# Mutating a minibinder against probable N-acetyltransferase 14

Target, probable N-acetyltransferase 14 from Thermotogae: MILKKVNHKELEDRIVTFEYESNYYYDIEVRKETDGWKISLKLKRFKEPFRKVHMEKLIDYYKKDTLIYVAEVDGKEAGIIQFGGIWDGSVRIWDIYVWKEFKRMGIGTALMRKAEEIASSWGARRLVLETQTSNYVAIKFYESCGFQLCGFDLSSYSNTDVEKHEVRLEMEKKLR

Starting binder, 77 residues: GSEELLRVVEASDYDDELKREIRADIARFSPDELRDFLAEFHGRAAAAGISPDPGNYRLQQLLTYLLARVFHPHPGQ

The predicted pose of the binder on its target:
């Protein structure tokens, strides 16, 4: 496995199609109580496996001054990570993908370690990323990398995010 | 209004195509949505101690981050 830095110009028109499947989701509940709020995320099972297909432009105005690394196995692209510093002193992981044929080969871990190494060298205070309550496999992967839940938005995508079990989560790994 | 956000875009070093995309996204707000967006933009900038100068890179970065959160969510990651 080789990790190599890729210029933005090489990927200017690149659209990545990513898909995942999950048997589980985290059911989030926010309840007002007399002296505060209670927030819980409980693991639940989908009746049928949840499938998501997502298309993402690698190069866009909100991903400025980022680094992109590609993992290669036997000359084939196996995964991509894009990350960069943002306004609050964090490094945001904008994109992390491992292609289906290369899963369970430690590629995601290697990509995340590269991002952490560089973010630490920049003096970043944390890594931070977006995921969704429906993406159980990704959440477990980020936890294995030392990330923890730091935020959520019940209606980030639509007014029916909770009903769809696709609630935006923010996860972080503090570096200082 | 939207003039404040446009001044931040124009002060940036984005190329013309990217500025057009940013302006197009700003133009998508209804008046109520713009009011709410401005409140969050100002609140986050103040909390982070970011100068309101349109030429400030951190202010520009905050603007594009918040626009992406509204118009370019990443629901598959």
């Amino acid at each position: 496995m080789i990790l190599k830095k890729v210029n933005h110009k090489e990927l200017e028109d690149r659209i990545v199609t990513f898909e995942y499947e999950s048997n589980y989701y985290y059911d989030i509940e926010v309840r007002k109580e007399t002296d505060g709020w209670k927030i819980s995320l409980k693991l639940k099972r989908f009746k049928e496996p949840f499938r998501k297909v997502h298309m993402e432009k690698l190069i866009d105005y909100y991903k400025k001054d980022t680094l992109i690394y590609v993992a290669e196995v036997d000359g084939k692209e196996a995964g991509i990570i894009q990350f960069g510093g943002i306004w609050d002193g964090s490094v945001r992981i904008w994109d992390i993908y491992v292609w289906k044929e290369f899963k369970r080969m430690g590629i995601g871990t290697a990509l995340m370690r590269k991002a952490e190494e560089i973010a630490s060298s920049w003096g970043a205070r944390r890594l931070v990323l977006e995921t969704q309550t429906s993406n159980y496999v990704a959440i477990k992967f980020y936890e294995s990398c030392g990330f923890q839940l730091c935020g959520f938005d019940l209606s980030s995508y639509s007014n029916t995010d909770v009903e769809k079990h696709e609630v935006r989560l923010e996860m972080e790994k503090k570096l200082r | 209004g939207s003039e404040e956000l446009l001044r931040v875009v124009e002060a940036s070093d984005y190329d013309d195509e990217l500025k057009r995309e940013i302006r197009a996204d700003i133009a998508r707000f209804s008046p109520d949505e713009l009011r709410d967006f401005l409140a969050e933009f100002h609140g986050r900038a103040a909390a982070a101690g970011i100068s309101p100068d349109p030429g400030n890179y951190r202010l520009q970065q905050l603007l594009t981050y918040l626009l992406a959160r509204v118009f370019h969510p990443h629901p598959g990651q």

The site centred on two target loops, one carrying Tyr61 and Tyr62 and the other Trp87. The binder's second helix met Tyr61, its third met Trp87, and its fourth spanned both loops. Its C-terminal tail ran along target strands bearing His54, Tyr97 and Glu130. Nothing was measured at the bench; all structures and effects on binding were predicted by a model.

## His74→Met

In the binder's tail, His74 lay against target Glu56 and Tyr97 and hydrogen-bonded to Asp95 and Tyr97. With Met in its place, predicted affinity decreased relative to the starting design, which remained the incumbent, or best design so far.

Met74 leaned on target Trp94 and made no side-chain hydrogen bonds. These acidic surroundings probably prefer a polar group.

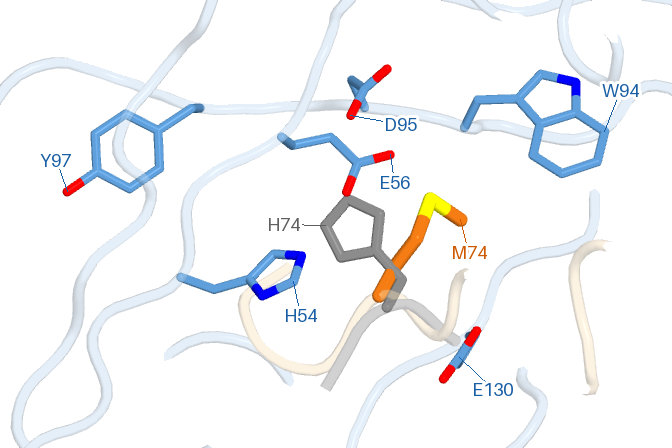
His74→Met near target Glu56, Trp94, Asp95 and Tyr97, with the old side chain gray, the new one orange and target residues blue. Only one of the repeated predictions is pictured each time, with dashes for its possible hydrogen bonds; the text goes by what most predictions agree on, which may be fewer bonds.

## Gln61→Met and Leu62→Thr

Both fourth-helix residues touched target Trp87, and binder Gln61 also hydrogen-bonded to the target backbone at Gly85 and Trp87. According to the model, the pair likely diminished binding greatly.

The mutant could not be placed reliably on the target, leaving no contacts from which to assign blame.

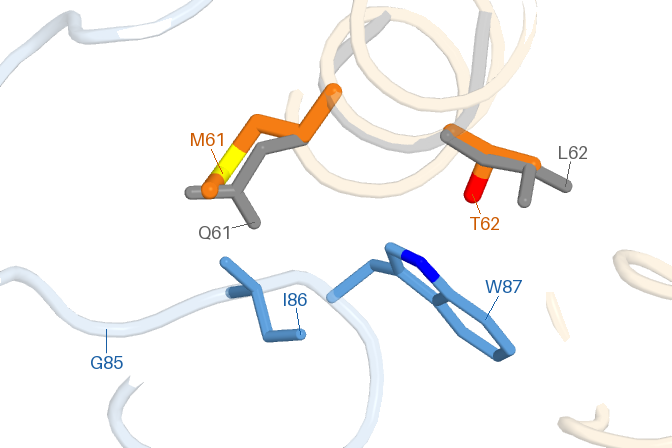
Gln61→Met and Leu62→Thr, laid onto the earlier pose beside target Gly85, Ile86 and Trp87.

## Leu18→Tyr

Leu18, on the binder's second helix, rested against target Tyr61. Swapping in Tyr gave a stronger predicted binder, which became the incumbent.

Tyr18 reached target Asp60 and Lys64 as well as Tyr61, although binder Tyr14 and Leu67 drew away from Tyr61. A broad ring with a polar tip plausibly suits this partly aromatic, partly charged loop.

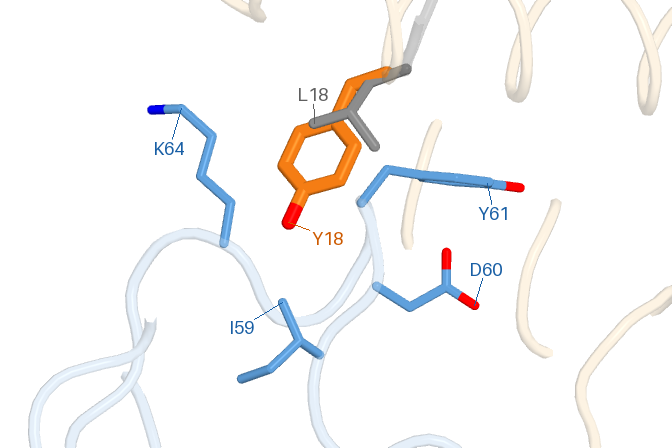
Leu18→Tyr beside target Asp60, Tyr61 and Lys64.

## Ala48→Gly and Gln77→Met

Ala48, on the binder's third helix, touched target Trp87, while the terminal Gln77 side chain hydrogen-bonded to the target backbone at Ile96 and Glu130. Under these mutations, the modelled interface became far weaker.

No dependable binding arrangement emerged. Glycine may have loosened the helix, and methionine lacks glutamine's amide, but the effects were not separable.

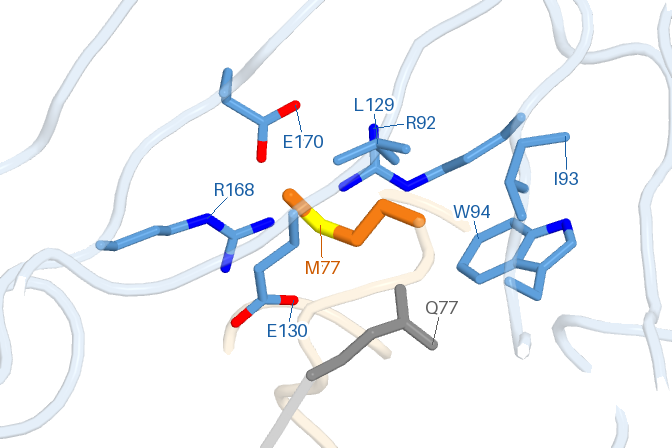
Gln77→Met, laid onto the earlier pose near target Arg92, Trp94 and Glu130.

## Tyr18→Leu and Leu62→Phe

Binder Tyr18 covered target Asp60, Tyr61 and Lys64, and binder Leu62 met target Trp87. The mutations likely made a much looser binder than the incumbent, by the model's estimate.

Leu18 reached only target Tyr61. Phe62 stayed on target Trp87, but binder Arg44 and Gln61 left it. Undoing the earlier gain presumably cost something, and the bulkier Phe may have crowded its neighbours.

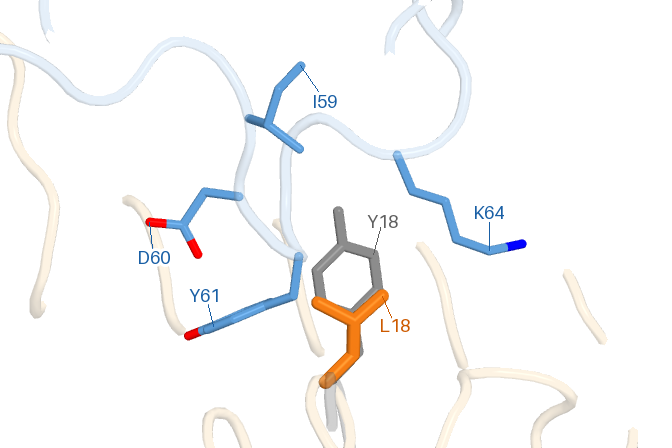
Tyr18→Leu beside target Asp60, Tyr61 and Lys64.

## Asp25→Asn and Gln77→Met

Asp25, on the binder's second helix, hydrogen-bonded to target Tyr61, and Gln77 tied the tail to the target backbone. Predicted binding under this pair was severely impaired.

Asn25 kept its hydrogen bond. Met77 settled against target Trp94, Asp95 and Ile96 but gave up most of the terminal hydrogen bonding, a possible cause that this mutant did not isolate.

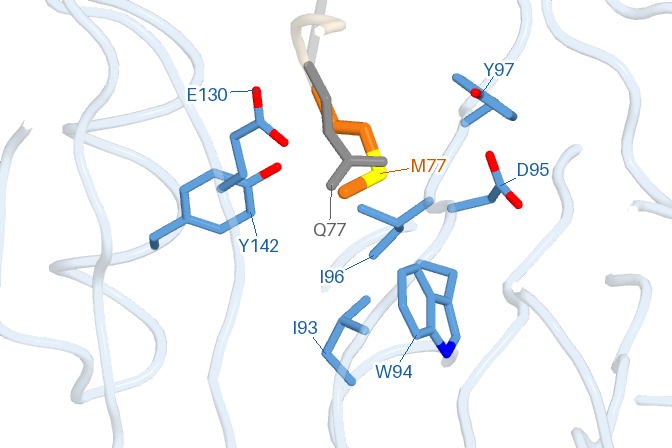
Gln77→Met among target Trp94, Asp95, Ile96 and Glu130.

## Tyr18→Arg and Tyr57→Lys

Binder Tyr18 lay across the target's Tyr61 loop, and fourth-helix Tyr57 hydrogen-bonded to target Asp65. With both mutations on the binder, computed affinity fell below the incumbent's.

Arg18 formed a salt bridge with target Glu12 but sat near the target's own positively charged Lys57. The binder's new Lys57 found no lasting partner. The salt bridge apparently could not repay the lost loop contacts.

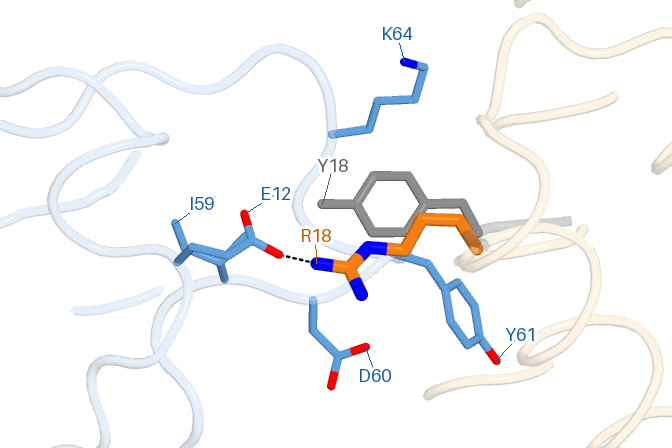
Tyr18→Arg with target Glu12, Asp60, Tyr61 and Lys64.

## Arg58→Ala and Arg69→Gly

On the binder's fourth helix, Arg58 hydrogen-bonded to the backbone of target Trp87, and Arg69 paired with target Asp153 while lying against target Arg168. The model indicated that these mutations likely diminished binding sharply.

Ala58 only grazed target Trp87, and Gly69 scarcely reached Arg168. The shortening probably removed support at separate patches, and glycine may also have destabilised the helix.

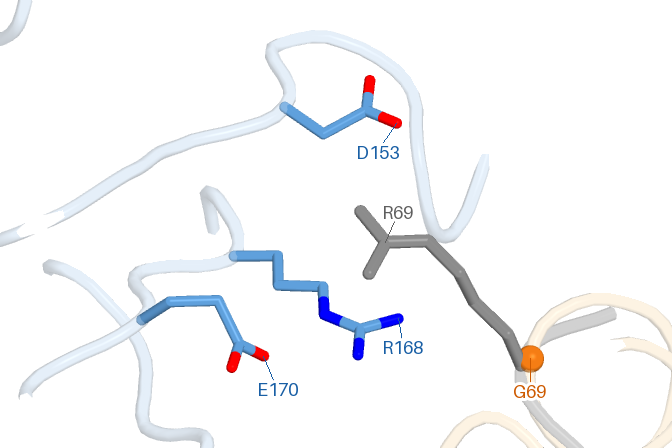
Arg69→Gly near target Asp153, Arg168 and Glu170.

## Glu21→Asp and Arg69→Tyr

Glu21, on the binder's second helix, touched target Tyr61 near the like-charged Asp60. Binder Arg69 made its salt bridge to target Asp153 beside the like-charged Arg168. With Asp and Tyr swapped in, the binder ended up stronger in the prediction, and both were carried forward.

Asp21 kept the same neighbours. Tyr69 hydrogen-bonded to target Asp153 and lay along Arg168, which also bonded to its backbone. Relief of repulsion between the arginines is a plausible reason, though neither mutation was tried alone.

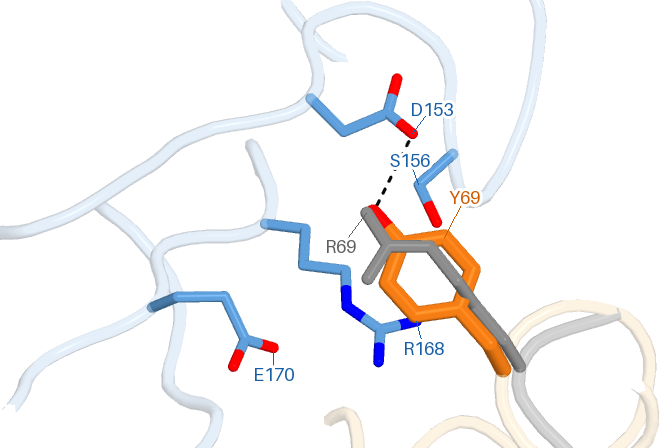
Arg69→Tyr near target Asp153, Ser156 and Arg168.

## Tyr18→Arg and Gln61→Val

Binder Tyr18 touched target Asp60 and Tyr61, and binder Gln61 hydrogen-bonded to the target backbone at Gly85 and Trp87. Under this pair, the interface was predicted to become much weaker.

Arg18 paired with target Glu12 and still touched Tyr61. Val61 met target Ile86 and Trp87 without hydrogen bonding. Losing the ring, the amide or both could account for the drop.

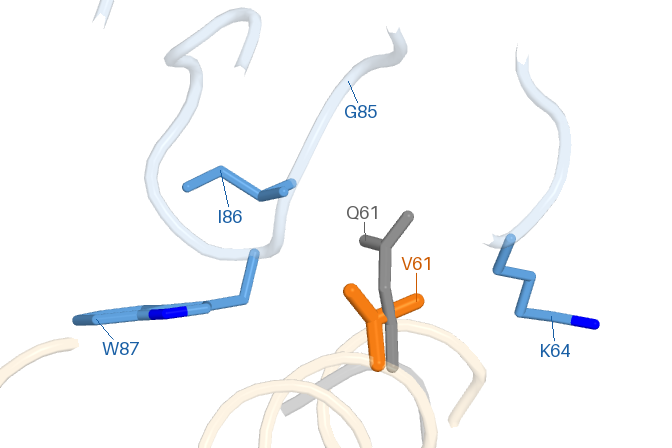
Gln61→Val beside target Gly85, Ile86 and Trp87.

## Tyr69→Asp

Binder Tyr69 linked target Asp153 and Arg168. In the model, Asp likely made the binder looser than the incumbent.

Asp69 gained a salt bridge to target Arg168 but lost the packing and the bond to Asp153. Charge pairing alone seemed a poor substitute for a ring that reached both.

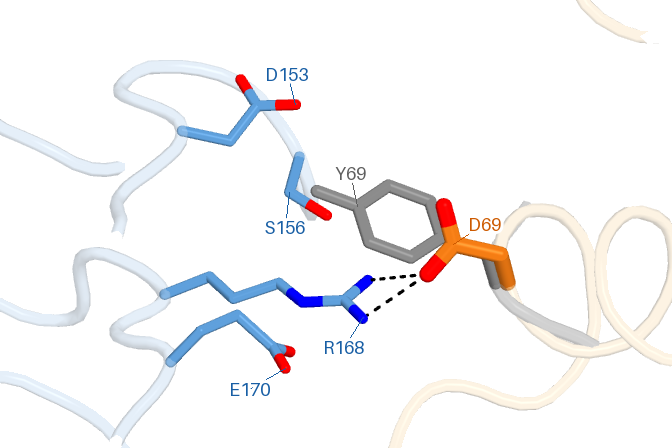
Tyr69→Asp near target Asp153, Arg168 and Glu170.

## Ala39→Asp, Val70→Lys, Pro75→Phe and Gln77→Phe

The binder's helical Ala39 and Val70 had no persistent target contacts. In its tail, Pro75 touched target His54, and Gln77 by now held only a backbone hydrogen bond to target Tyr142. Predicted binding under these mutations was improved, and all four joined the incumbent.

Asp39 and Lys70 remained unengaged. Phe75 spread over target Lys52, His54 and Gln132. Phe77 nestled among target Ile96, Val98, Ala138 and Phe141, pairing its backbone with that of Ile96. Filling this hydrophobic pocket is an attractive explanation, but no mutation could be credited individually.

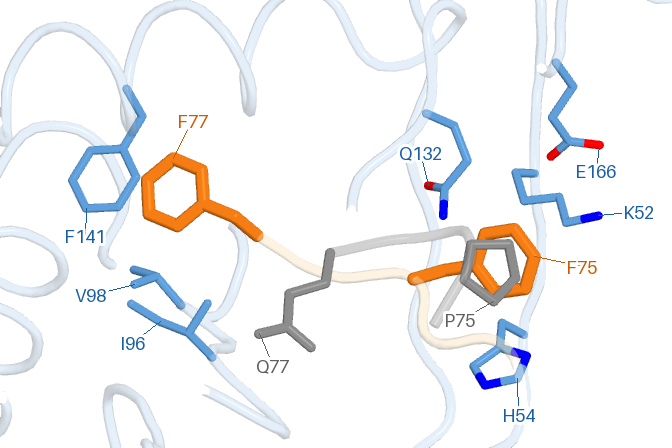
Gln77→Phe and Pro75→Phe, with the old binder laid onto the new pose, near target Lys52, His54, Ile96 and Phe141.

## His74→Ser

Binder His74 now rested on target Trp94 and Asp95, its backbone bonded to Glu130 and Gln132. With Ser on the binder, predicted affinity roughly matched that of the incumbent, which was retained.

Ser74 kept those backbone bonds, touched target Glu130 and hydrogen-bonded to the backbone of Trp94. Set beside the Met mutant, this suggested that polarity mattered more here than a ring.

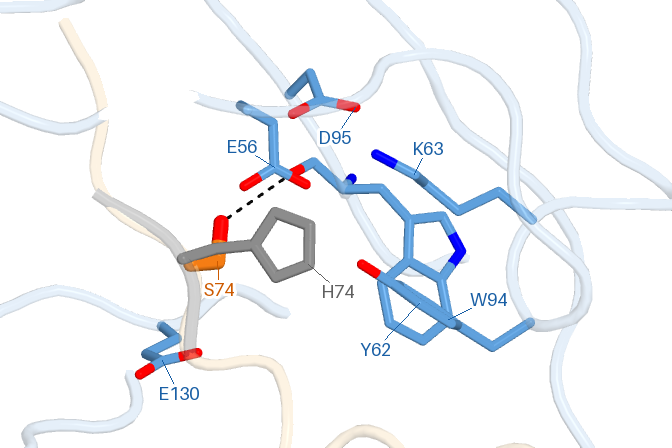
His74→Ser among target Trp94, Asp95 and Glu130.

## Thr64→Val

Thr64, on the binder's fourth helix, sat against target Tyr61 and Tyr62. From what the model said, Val likely enhanced binding, and this mutant became the incumbent.

Val64 touched the same rings, probably suiting them better with a methyl in place of a hydroxyl. Elsewhere, binder Ile50 replaced Ala48 against target Trp87, and binder Gln61 let go of target Gly85 and Ile86.

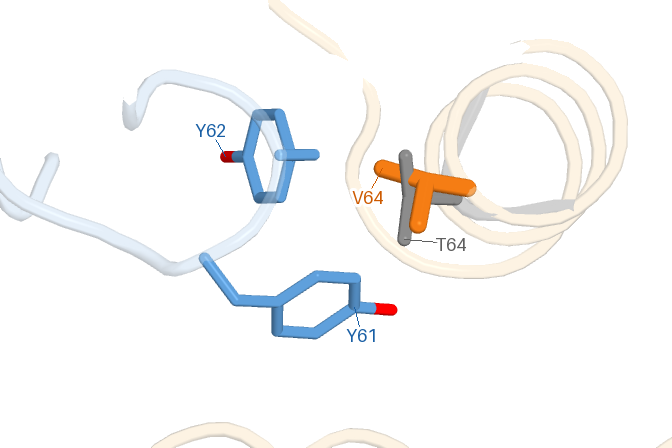
Thr64→Val against target Tyr61 and Tyr62.

## Asp13→Ser and Tyr69→Ala

Asp13, in a binder loop, only brushed target Lys64, whereas binder Tyr69 engaged target Asp153 and Arg168. Swapping in Ser and Ala left a weaker predicted binder.

Ser13 had no stable partner, and Ala69 kept only its backbone bond to target Arg168. The missing tyrosine side chain seemed the likelier cause, though it was not isolated.

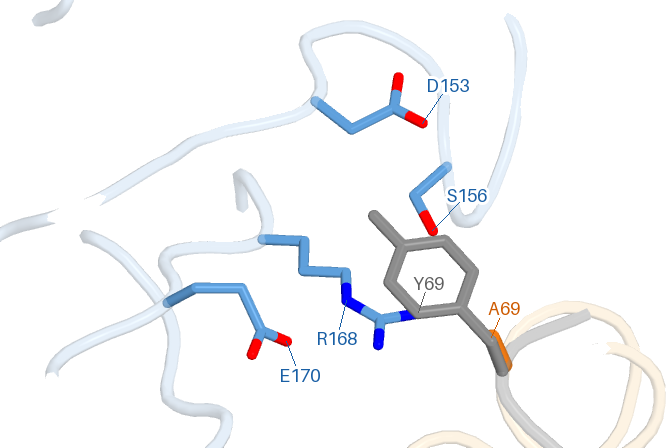
Tyr69→Ala near target Asp153, Ser156 and Arg168.

## Gly76→Leu and Phe77→Arg

The backbone of binder Gly76 bonded to target Asn135, and Phe77 filled the target pocket of Ile96, Val98, Val137, Ala138 and Phe141. Under these mutations, the computed interface became weaker.

Leu76 added contacts with target Trp94, Asp95 and Ile96. Arg77 kept the backbone pairing but packed only against target Phe141, with its charge near Lys103. The pocket probably accommodates a cation poorly, though Leu76 may have contributed.

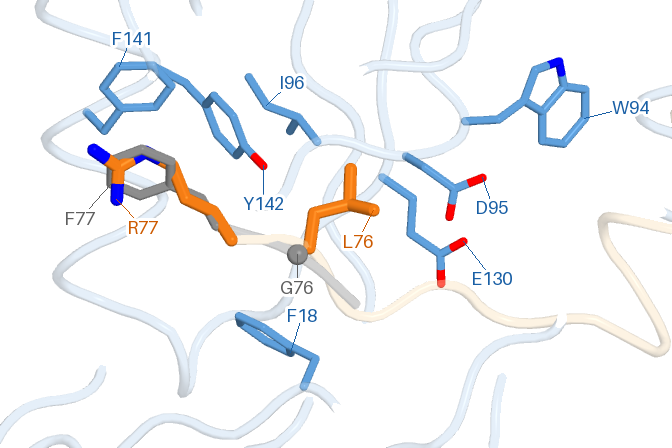
Phe77→Arg and Gly76→Leu among target Trp94, Asp95, Ile96 and Phe141.

## Tyr69→Phe

Binder Tyr69 offered its ring to target Arg168 and its hydroxyl to Asp153. Phe likely made the binder looser than the incumbent, as modelled.

Phe69 lay against target Arg168 and Glu170 but could not hydrogen-bond to Asp153. Since only the hydroxyl was removed, that bond appeared to matter.

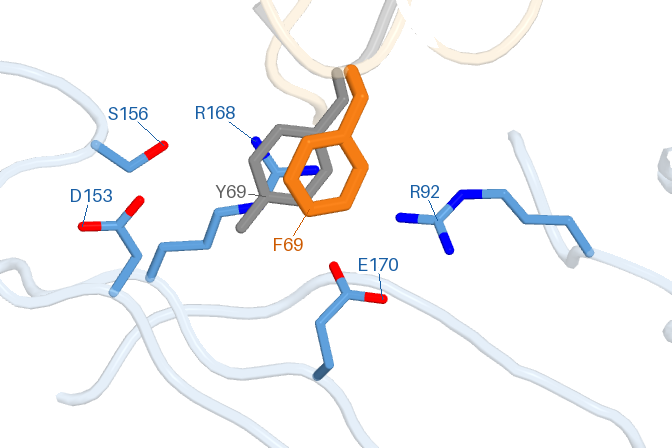
Tyr69→Phe near target Asp153, Arg168 and Glu170.

## Val64→Leu and Tyr65→Gln

Binder Val64 touched target Tyr61 and Tyr62. Its helix neighbour Tyr65 covered target Ile86, Trp87, Arg92 and Trp94 and hydrogen-bonded to Arg92. Binding under this pair was predicted to be impaired.

Leu64 kept the same partners, whereas Gln65 reached only target Trp87. The lost aromatic coverage may explain the result, although the extra bulk of Leu could not be excluded.

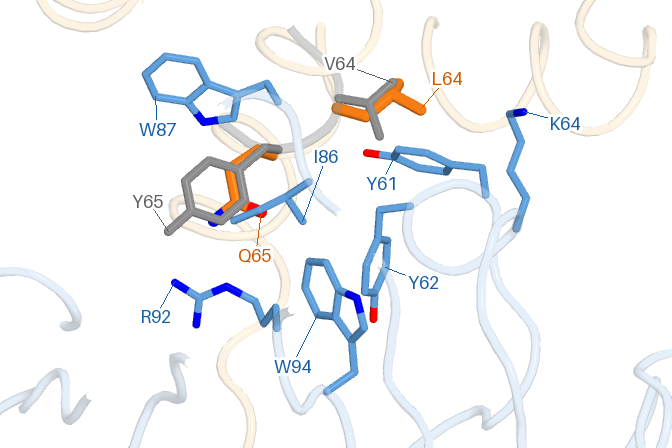
Tyr65→Gln and Val64→Leu with target Tyr61, Tyr62, Trp87, Arg92 and Trp94.

## The resulting design

Best design overall: GSEELLRVVEASDYDDEYKRDIRADIARFSPDELRDFLDEFHGRAAAAGISPDPGNYRLQQLLVYLLAYKFHPHFGF

It carried Leu18→Tyr, Glu21→Asp, Ala39→Asp, Thr64→Val, Arg69→Tyr, Val70→Lys, Pro75→Phe and Gln77→Phe. It was predicted to bind far better than the start, with a confidently modelled interface.

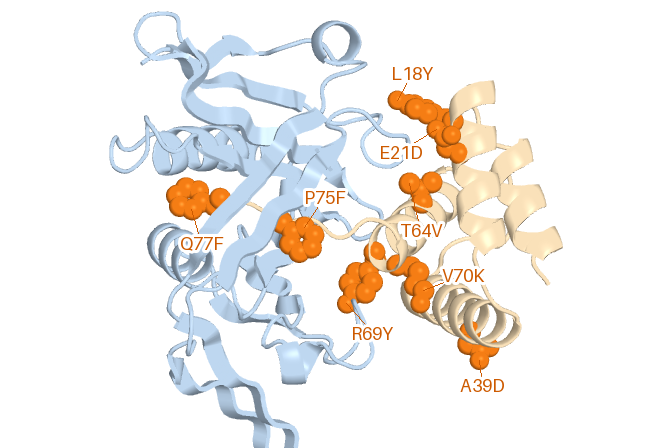
The final complex, with the target pale blue, the binder pale orange and side chains differing from the start as orange spheres.

## What this target wants from a binder

At the target's Tyr61 loop, the predictions favored a broad aromatic residue at binder position 18 and a compact hydrophobic one at 64, here Tyr and Val. Around target Trp87, they favored keeping binder Arg58, Gln61, Leu62 and Tyr65, although these were only ever changed alongside another mutation.

Between target Asp153 and Arg168, they favored Tyr at binder position 69, which supplied both a ring and a hydrogen-bonding tip. In the binder's tail, they favored a polar residue, His or Ser, at 74. Phe75 near target His54 and Phe77 in the hydrophobic pocket by target Ile96 and Phe141 were favored as part of a group.

The predictions argued against Met at binder position 74 and Asp or Phe at 69. Less directly, combined mutants argued against Arg at 18, Met or Arg at 77, and glycine in the contacting helices. None of the salt bridges gained by giving up an interface tyrosine came with better predicted binding.